# Fitting a nanobody to the growth inhibitor PemK

The surface this nanobody covered on Sphingomonas PemK combined strands and loops, with hydrophobic patches among charged and polar side chains. Every structure and binding outcome described here was computed, not measured.

Target sequence: MKRGDVVIAAARGQFTGKPRPYVVVQGDWTLELAATVTLCPITTDLFGIGRVRVPVAAAPGTGLQADSEVEIDRITTLRRSNVAQVVGALPDTVMRRINRSLKNWLDL

Starting nanobody: QVQLVESGGGSVQAGGSLRLSCAASGYTLSRYVVGWFRQAPGKEREGVAALISLVDLIYYADSVKGRFTVSLDNAKNTVYLQMNSLKPEDTALYYCAADRPSRSSDDPSNPYAYWGQGTQVTVSA

Here is the predicted structure of the unmutated complex.
């Protein structure tokens, strides 16, 4: 598991919580050491007021079957044990846009 | 208004097969997470399977893995649960449930907003 991977995870386990795709946004240097992992959800949900989204095209290697959006404003941290599997990875071009959006969202 | 209607339940002898259907109106099943759940009398409701359409993955509970198969018919907006090699312990009221399409879909205490009424499956020894 590395930064930019698309993973399936659920906050409280797969049938207690809803499993859904996320992108890993945590730095690689901490991923093997930390009990938790920091992620952004990926969705095709309706756009809401005040939402910060980065579009992602469905492409080979992403694991995504439809054009989607990364929800930057919904960055979250889950237990690493709640990550079920890696299904793909986002391209560097998308990850660069995510990096910029995260910096802006977090005022860094 | 969203409705989920299960059908296809019934009585069958052990080793038999049934196919459950969950037809949706006012809701596009292919966009979201759809789950199958079951509840036997006096027991807590348990997850059976979850279809995650965005990544084309299906998770199964260990108790049904290899025997149950989920599929989606986009044209009919219907999800199916094919149940093979049925056992008496599979006897339960089976429900389909669907994800909430808004930001509230991230509520970990209530991840599914829409539930069907359930269809009874009875497996005799």
């Amino acid at each position: 598991m590395k930064r930019g991977d698309v993973v399936i995870a659920a906050a409280r386990g797969q049938f207690t919580g809803k499993p859904r795709p996320y992108v890993v946004v945590q730095g690689d240097w901490t991923l093997e050491l930390a009990a938790t992992v920091t992620l952004c959800p990926i969705t095709t949900d309706l756009f809401g007021i005040g939402r910060v989204r980065v579009p992602v095209a469905a492409a080979p290697g992403t694991g995504l079957q439809a054009d989607s959006e990364v929800e930057i404003d919904r960055i979250t941290t889950l237990r690493r044990s709640n990550v079920a599997q890696v299904v793909g990875a986002l391209p560097d071009t998308v990850m660069r846009r995510i990096n910029r959006s995260l910096k802006n969202w977090l005022d860094l | 208004q969203v409705q989920l209607v299960e059908s296809g339940g019934g009585s069958v002898q052990a080793g038999g097969s049934l196919r459950l259907s969950c037809a949706a109106s006012g809701y596009t099943l292919s966009r979201y997470v759809v789950g199958w759940f079951r509840q036997a009398p006096g027991k807590e409701r348990e997850g059976v399977a979850a279809l995650i359409s965005l990544v084309d993955l299906i998770y199964y509970a260990d108790s049904v893995k290899g025997r149950f198969t989920v599929s989606l018919d986009n044209a009919k907006n219907t999800v199916y649960l094919q149940m093979n090699s049925l056992k008496p312990e599979d006897t339960a009221l089976y429900y389909c449930a669907a994800d909430r399409p808004s930001r509230s879909s991230d509520d970990p205490s209530n991840p599914y907003a829409y539930w069907g009424q359930g269809t009874q499956v009875t497996v005799s020894a």

Numbering runs sequentially along each chain, without an antibody scheme. Initially, the binder's CDR2 lay against target Ile8, Pro19, Pro21 and the loop around Gln65, while CDR3 reached target Arg12, Lys18, Asp45 and Arg74. Each mutant was built on and compared with the reference, meaning the best design so far.

## Mutant 1: p.Asp99Asn + p.Tyr112Trp

The p.Asp99Asn + p.Tyr112Trp mutant was predicted to bind far more weakly than the reference. Binder Asp99 had formed a salt bridge with target Lys18, which binder Tyr112 only grazed. No reliable pose emerged. Losing the negative charge was a plausible cause, though the bulkier tryptophan may have contributed.

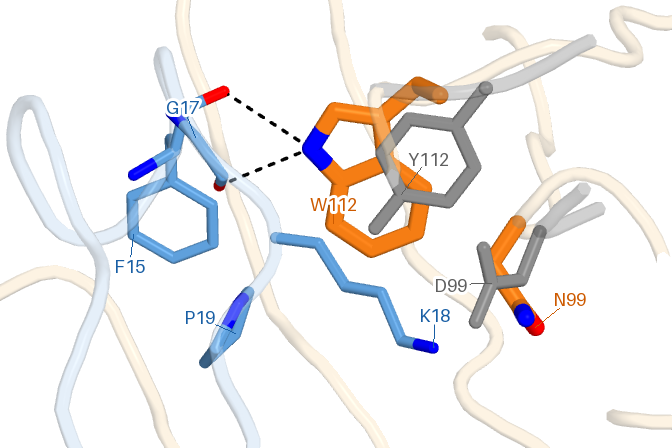
The p.Asp99Asn + p.Tyr112Trp changes near target Lys18 and Pro19, with old side chains gray, new ones orange and target residues blue. Only one of the repeated predictions is pictured each time, with dashes for its possible hydrogen bonds; the description keeps to bonds found in a majority of the models.

## Mutant 2: p.Leu54Asn + p.Ser105His + p.Asp106Gln

Carrying p.Leu54Asn + p.Ser105His + p.Asp106Gln, the binder was expected to attach less firmly. Binder Leu54 had nestled among target Pro21, Thr44, Leu64 and Ala66, binder Asp106 had paired with target Arg74, and binder Ser105 had made little contact. The new placement was uncertain, but both hydrophobic packing and a charge pair may have suffered.

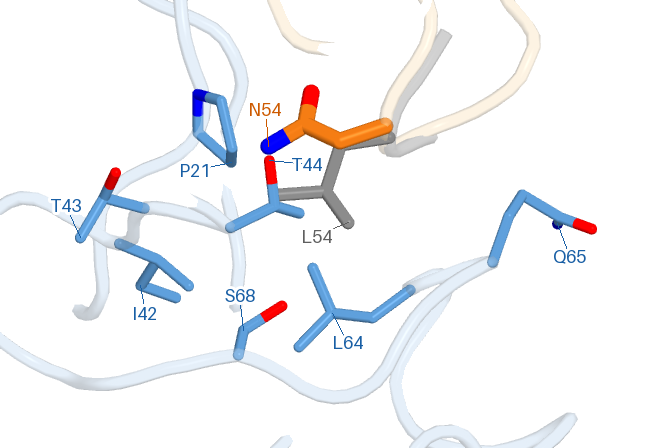
The p.Leu54Asn change amid target Pro21, Thr44 and Leu64.

## Mutant 3: p.Leu54Pro + p.Asp106Glu

Grafting p.Leu54Pro + p.Asp106Glu onto the reference loosened its predicted grip. Binder Leu54 had shared a backbone hydrogen bond with target Gln65, which a rigid proline lacking the amide hydrogen could disturb. Glutamate kept the charge at binder position 106, but without a dependable pose neither change could be cleared.

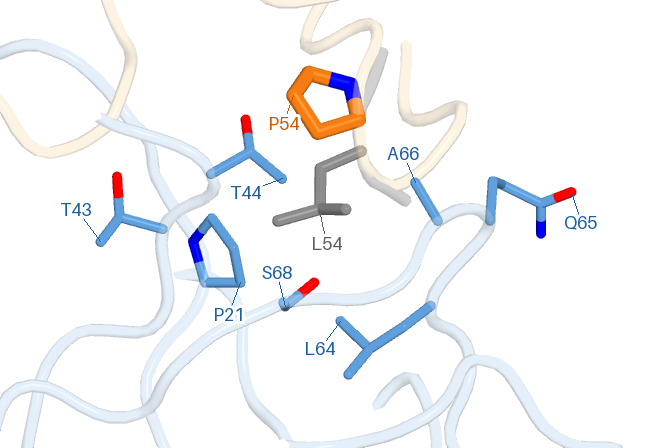
The p.Leu54Pro change laid onto the earlier pose, near target Thr44, Leu64 and Gln65.

## Mutant 4: p.Pro101Arg + p.Tyr112Ser

The computed effect of p.Pro101Arg + p.Tyr112Ser on binding was strongly detrimental. Binder Pro101 had only brushed target Asp45, and binder Tyr112 had skimmed target Lys18 and Pro19. These faint contacts did not explain the loss, and the mutant could not be placed reliably.

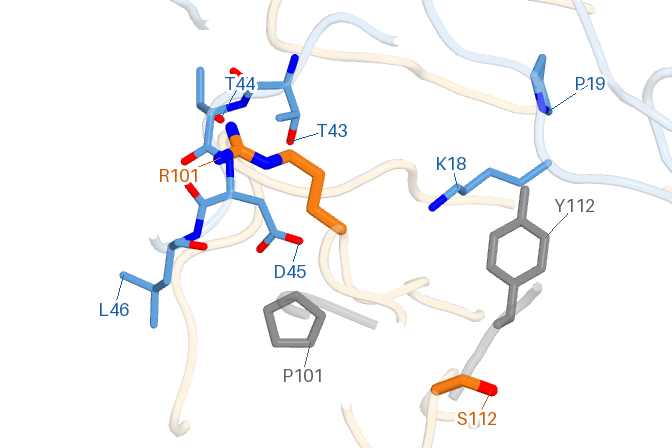
The p.Pro101Arg + p.Tyr112Ser changes laid onto the earlier pose, near target Lys18, Pro19 and Asp45.

## Mutant 5: p.Tyr59Ile

The p.Tyr59Ile mutant was predicted to bind more tightly and became the reference. In CDR2, Tyr59 had touched target Ile8, Gln14 and Ala84 and hydrogen-bonded to Gln85. Isoleucine instead met target Gln14, Phe15 and Pro19, while binder Val55 and Leu57 gained contact with target Val87 and Ile8, respectively. Better hydrophobic packing apparently outweighed losing both the tyrosine's hydrogen bond and one between binder Ser102 and target Asp45.

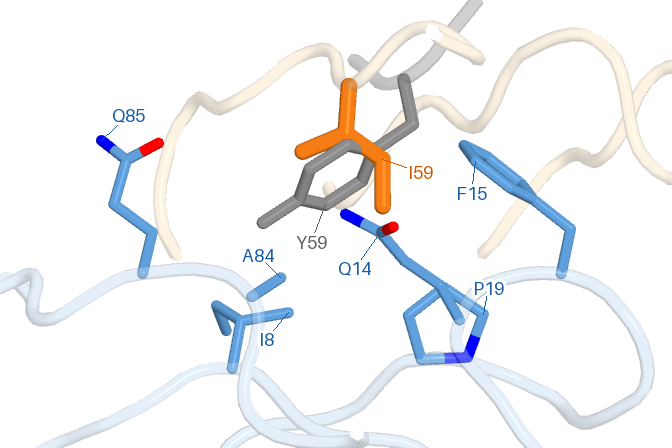
The p.Tyr59Ile change beside target Gln14, Phe15, Pro19 and Gln85.

## Mutant 6: p.Leu54Phe + p.Asp56Ser + p.Asp99Gln

With p.Leu54Phe + p.Asp56Ser + p.Asp99Gln, the binder was expected to hold on far less firmly. No trustworthy pose resulted. Neutral glutamine could not reproduce the salt bridge to target Lys18, phenylalanine may have crowded the leucine's site, and serine may have weakened contact with target Gln65.

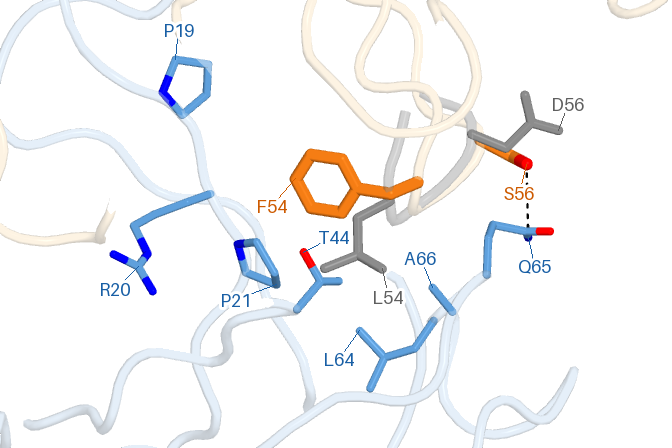
The p.Leu54Phe + p.Asp56Ser changes near target Pro21, Leu64 and Gln65.

## Mutant 7: p.Asp99Tyr

Adding p.Asp99Tyr to the reference greatly loosened its modelled grip. This change isolated binder position 99, replacing the small acid facing target Lys18 with a large neutral ring. The geometry was unresolved, so lost charge, added bulk or both could have been responsible.

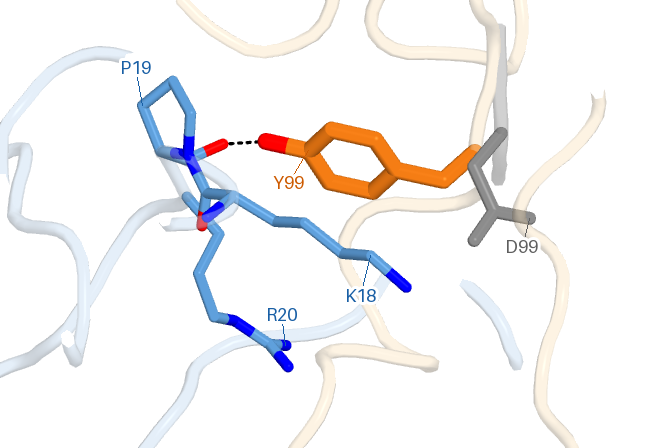
The p.Asp99Tyr change beside target Lys18, Pro19 and Arg20.

## Mutant 8: p.Ile59Thr + p.Tyr112His

The effect of p.Ile59Thr + p.Tyr112His on predicted binding was very unfavorable. Binder Ile59 had rested on target Gln14, Phe15 and Pro19, and binder Tyr112 now leaned on target Lys18 in the reference. Smaller, more polar replacements probably covered these surfaces poorly, though no firm pose confirmed it.

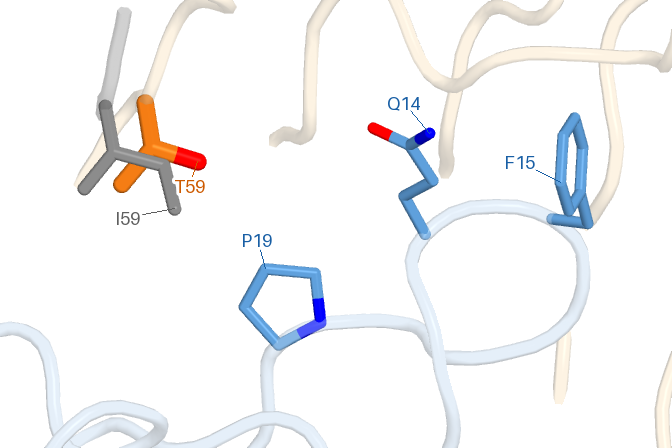
The p.Ile59Thr change beside target Gln14, Phe15 and Pro19.

## Mutant 9: p.Pro101Ile + p.Ser104Asp

The p.Pro101Ile + p.Ser104Asp mutant was computed to bind far more tightly, and both CDR3 changes were carried forward. The reference's Pro101 had made a backbone hydrogen bond to target Arg20; isoleucine made one to target Lys18 and lay against Arg20 and Pro21. Binder Ser104 had hardly reached target Arg74, whereas aspartate formed salt bridges with both Arg20 and Arg74.

Binder Arg100 also paired with target Asp45, while binder Leu54 left target Pro21. Charge matching and new packing both plausibly helped, but their shares were not separated.

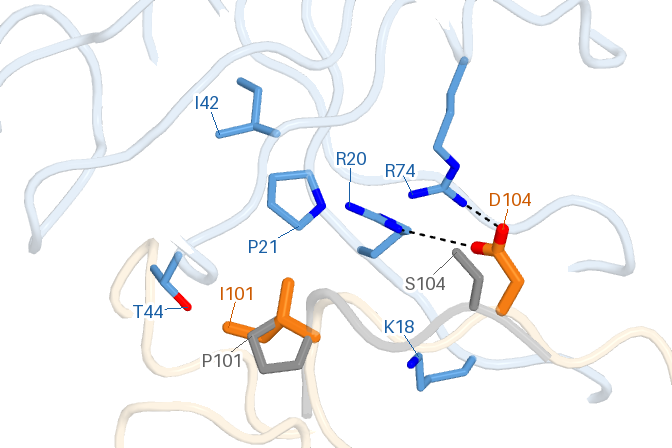
The p.Pro101Ile + p.Ser104Asp changes among target Lys18, Arg20, Pro21 and Arg74.

## Mutant 10: p.Asp56Met + p.Ile101Leu + p.Pro108Leu

Carrying p.Asp56Met + p.Ile101Leu + p.Pro108Leu, the binder was predicted to attach less firmly. Binder positions 56 and 108 kept their target partners, Gln65 and Arg12. Binder Leu101, however, lost isoleucine's packing, and its backbone hydrogen bond moved from target Lys18 to Arg20. That suggested side-chain shape mattered there, without excluding the other changes.

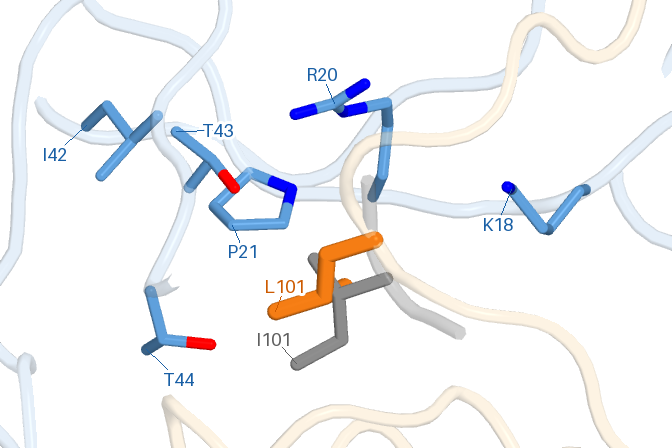
The p.Ile101Leu change near target Lys18, Arg20 and Pro21.

## Mutant 11: p.Leu54Gln

Grafting p.Leu54Gln onto the reference loosened its computed grip. Glutamine gained hydrogen bonds to target Ser68 and the Ile42 backbone and touched Pro21, but gave up Leu64 and Ala66. Binder Ile59 and Ile101 also lost some packing. The new bonds presumably failed to repay the cost of removing water from a polar amide.

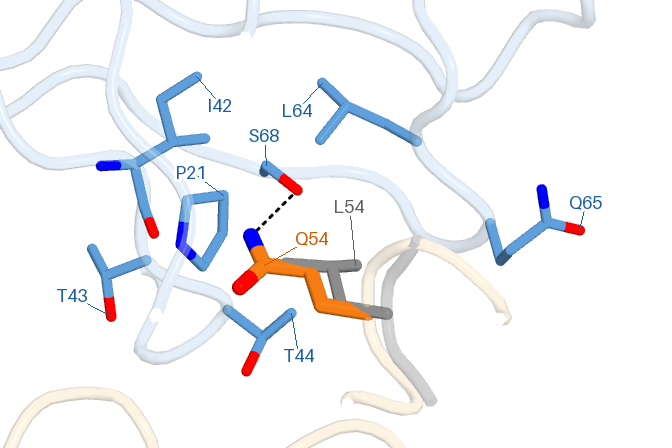
The p.Leu54Gln change amid target Ile42, Leu64 and Ser68.

## Mutant 12: p.Val55Tyr + p.Asp99Glu + p.Tyr112Glu

The modelled effect of p.Val55Tyr + p.Asp99Glu + p.Tyr112Glu on binding was severely detrimental. Binder Val55 had fitted against target Ile8, Gly63 and Val87, where tyrosine may have been too large. Binder Asp99 and Tyr112 had both held target Lys18. Offering that lysine two acids was evidently insufficient, although the pose remained uncertain.

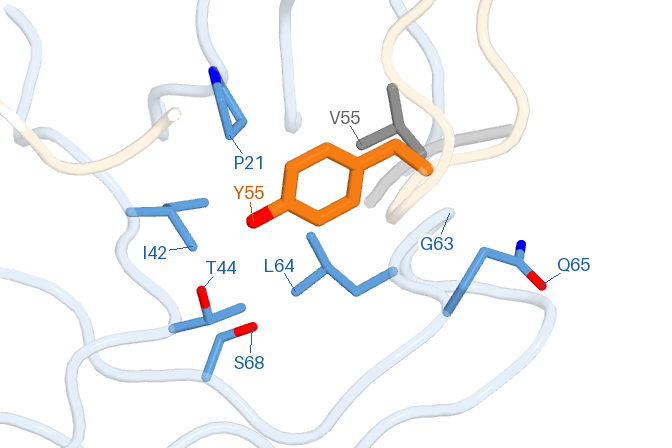
The p.Val55Tyr change laid onto the earlier pose, near target Pro21, Gly63 and Leu64.

## Mutant 13: p.Leu29Phe + p.Arg31Asp + p.Ser102Gly

The p.Leu29Phe + p.Arg31Asp + p.Ser102Gly mutant was predicted to bind more tightly and became the reference. In CDR1, Asp31 hydrogen-bonded to target Thr44, which arginine had merely grazed, while position 29 made no steady contact before or after. Binder Gly102 traded serine's contacts with target Asp45 for a backbone hydrogen bond to Arg20, perhaps helped by glycine's flexibility. Binder Ala50 also reached target Pro19. No single change could take the credit.

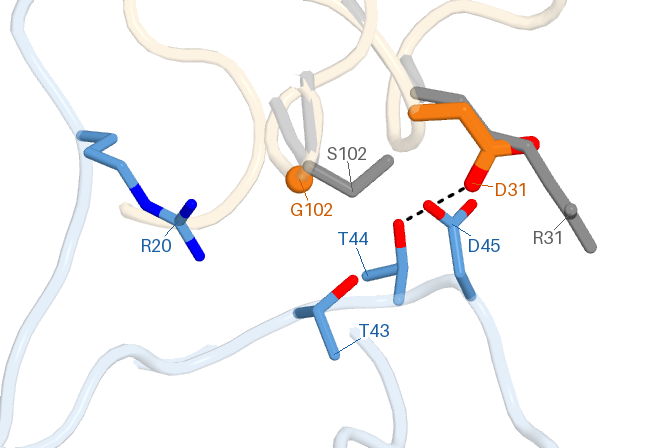
The p.Arg31Asp + p.Ser102Gly changes near target Arg20, Thr44 and Asp45.

## Mutant 14: p.Leu57Ile + p.Pro111Asp + p.Tyr112Ala

With p.Leu57Ile + p.Pro111Asp + p.Tyr112Ala, the binder was expected to attach much less firmly. Binder position 57 shifted from target Ile8 to Val87 while keeping Gln85. Binder positions 111 and 112 let go of target Gly17 and Lys18, and binder Gly102 lost its hydrogen bond. Uncovering that target loop was a likely contributor.

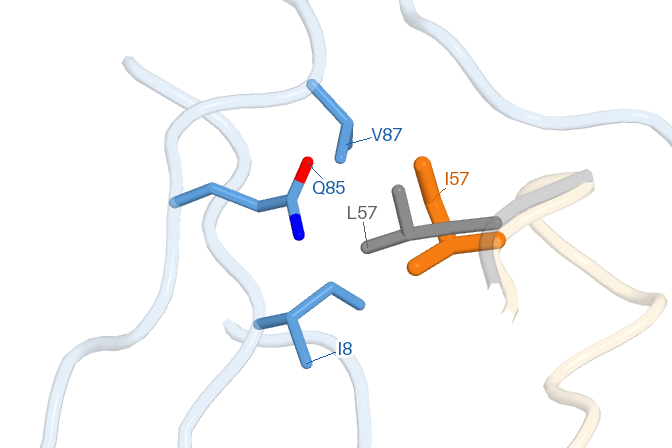
The p.Leu57Ile change beside target Ile8, Gln85 and Val87.

## Mutant 15: p.Gly102Pro + p.Pro108Leu

Adding p.Gly102Pro + p.Pro108Leu to the reference sharply loosened its predicted grip. Binder Pro102 kept the bond to target Arg20 and added packing, while binder position 108 moved from target Arg12 to Ala11. Despite other new contacts, target Lys18 lost its backbone hydrogen bonds with binder Arg100 and Arg103 and its contact with binder Val33, suggesting an unfavorable rearrangement of CDR3.

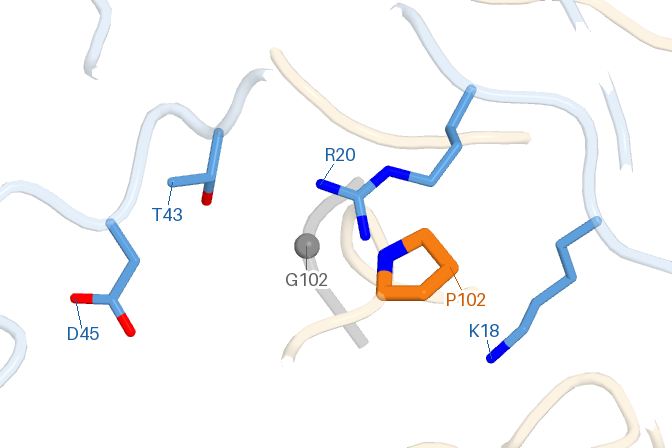
The p.Gly102Pro change near target Lys18, Arg20 and Asp45.

## Mutant 16: p.Leu54Asn

The computed effect of p.Leu54Asn alone was strongly detrimental to binding. Asparagine retained the backbone bond with target Gln65 but none of leucine's packing against Thr44, Leu64 and Ala66. Binder Asp31, Ala50 and Ile59 also lost contacts. As with glutamine, a polar side chain seemed ill suited to this site.

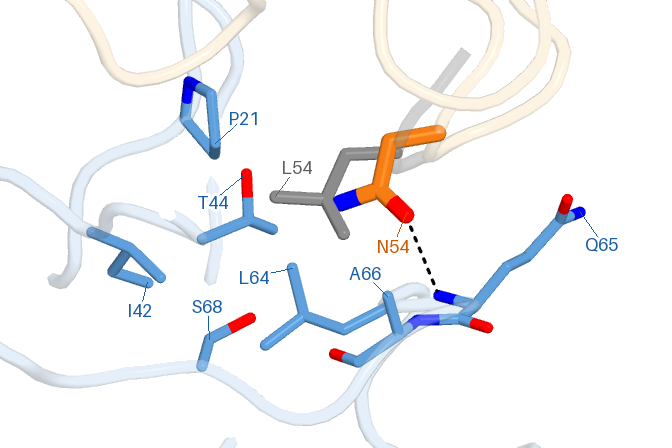
The p.Leu54Asn change amid target Thr44, Leu64, Gln65 and Ala66.

## Mutant 17: p.Val33Ala + p.Ile101Trp + p.Tyr112Trp

The p.Val33Ala + p.Ile101Trp + p.Tyr112Trp mutant was predicted to bind far more weakly. Shortening binder Val33 removed its contacts with target Lys18 and Pro19. Binder Trp101, perhaps too bulky, left target Pro21 and only skimmed Thr43 to Asp45. Binder Trp112 still touched target Lys18, so the contacts pointed toward the other two changes.

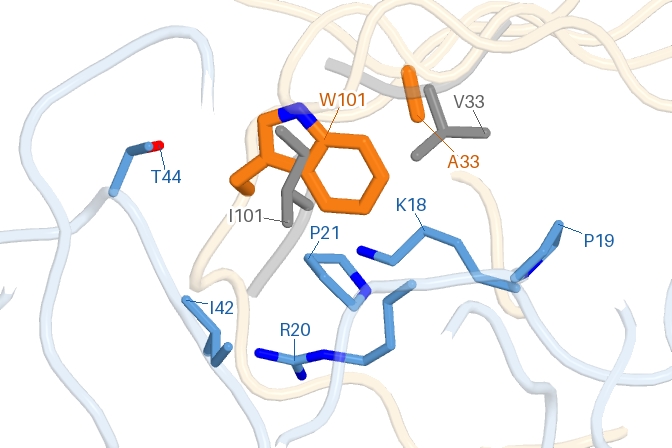
The p.Val33Ala + p.Ile101Trp changes near target Lys18, Pro19 and Pro21.

## What PemK wants from a binder

The best design was mutant 13, predicted to bind far better than the start and with a confidently modelled interface. It carried p.Leu29Phe + p.Arg31Asp + p.Tyr59Ile + p.Pro101Ile + p.Ser102Gly + p.Ser104Asp.

Final sequence: QVQLVESGGGSVQAGGSLRLSCAASGYTFSDYVVGWFRQAPGKEREGVAALISLVDLIIYADSVKGRFTVSLDNAKNTVYLQMNSLKPEDTALYYCAADRIGRDSDDPSNPYAYWGQGTQVTVSA

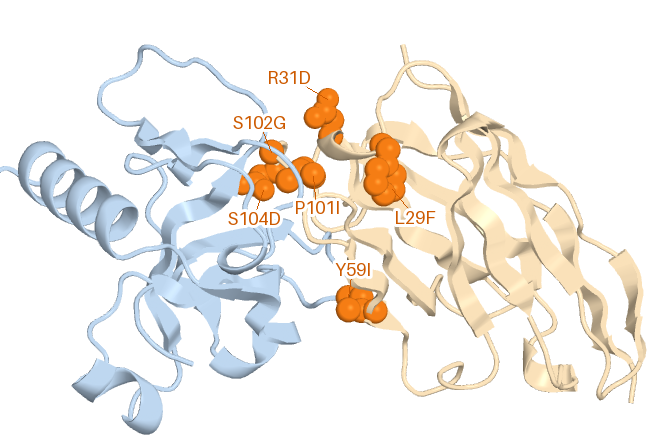
The final complex, with the target pale blue, the binder pale orange and side chains that differ from the start as orange spheres.

The clearest preferences came from single changes. The predictions favored a small acid at binder position 99 facing target Lys18, leucine at binder position 54 against target Thr44, Leu64 and Ala66, and isoleucine at binder position 59 against target Phe15 and Pro19.

Combined changes suggested further preferences: binder Val33 and Tyr112 flanking target Lys18, binder Ile101 on target Pro21, binder Gly102 and Asp104 engaging target Arg20 through backbone and charge, and binder Asp31 bonding to target Thr44. The predictions disfavored polar amides at binder position 54, even with extra hydrogen bonds, along with every mutant that replaced binder Asp99 or Tyr112 or put arginine or tryptophan at position 101.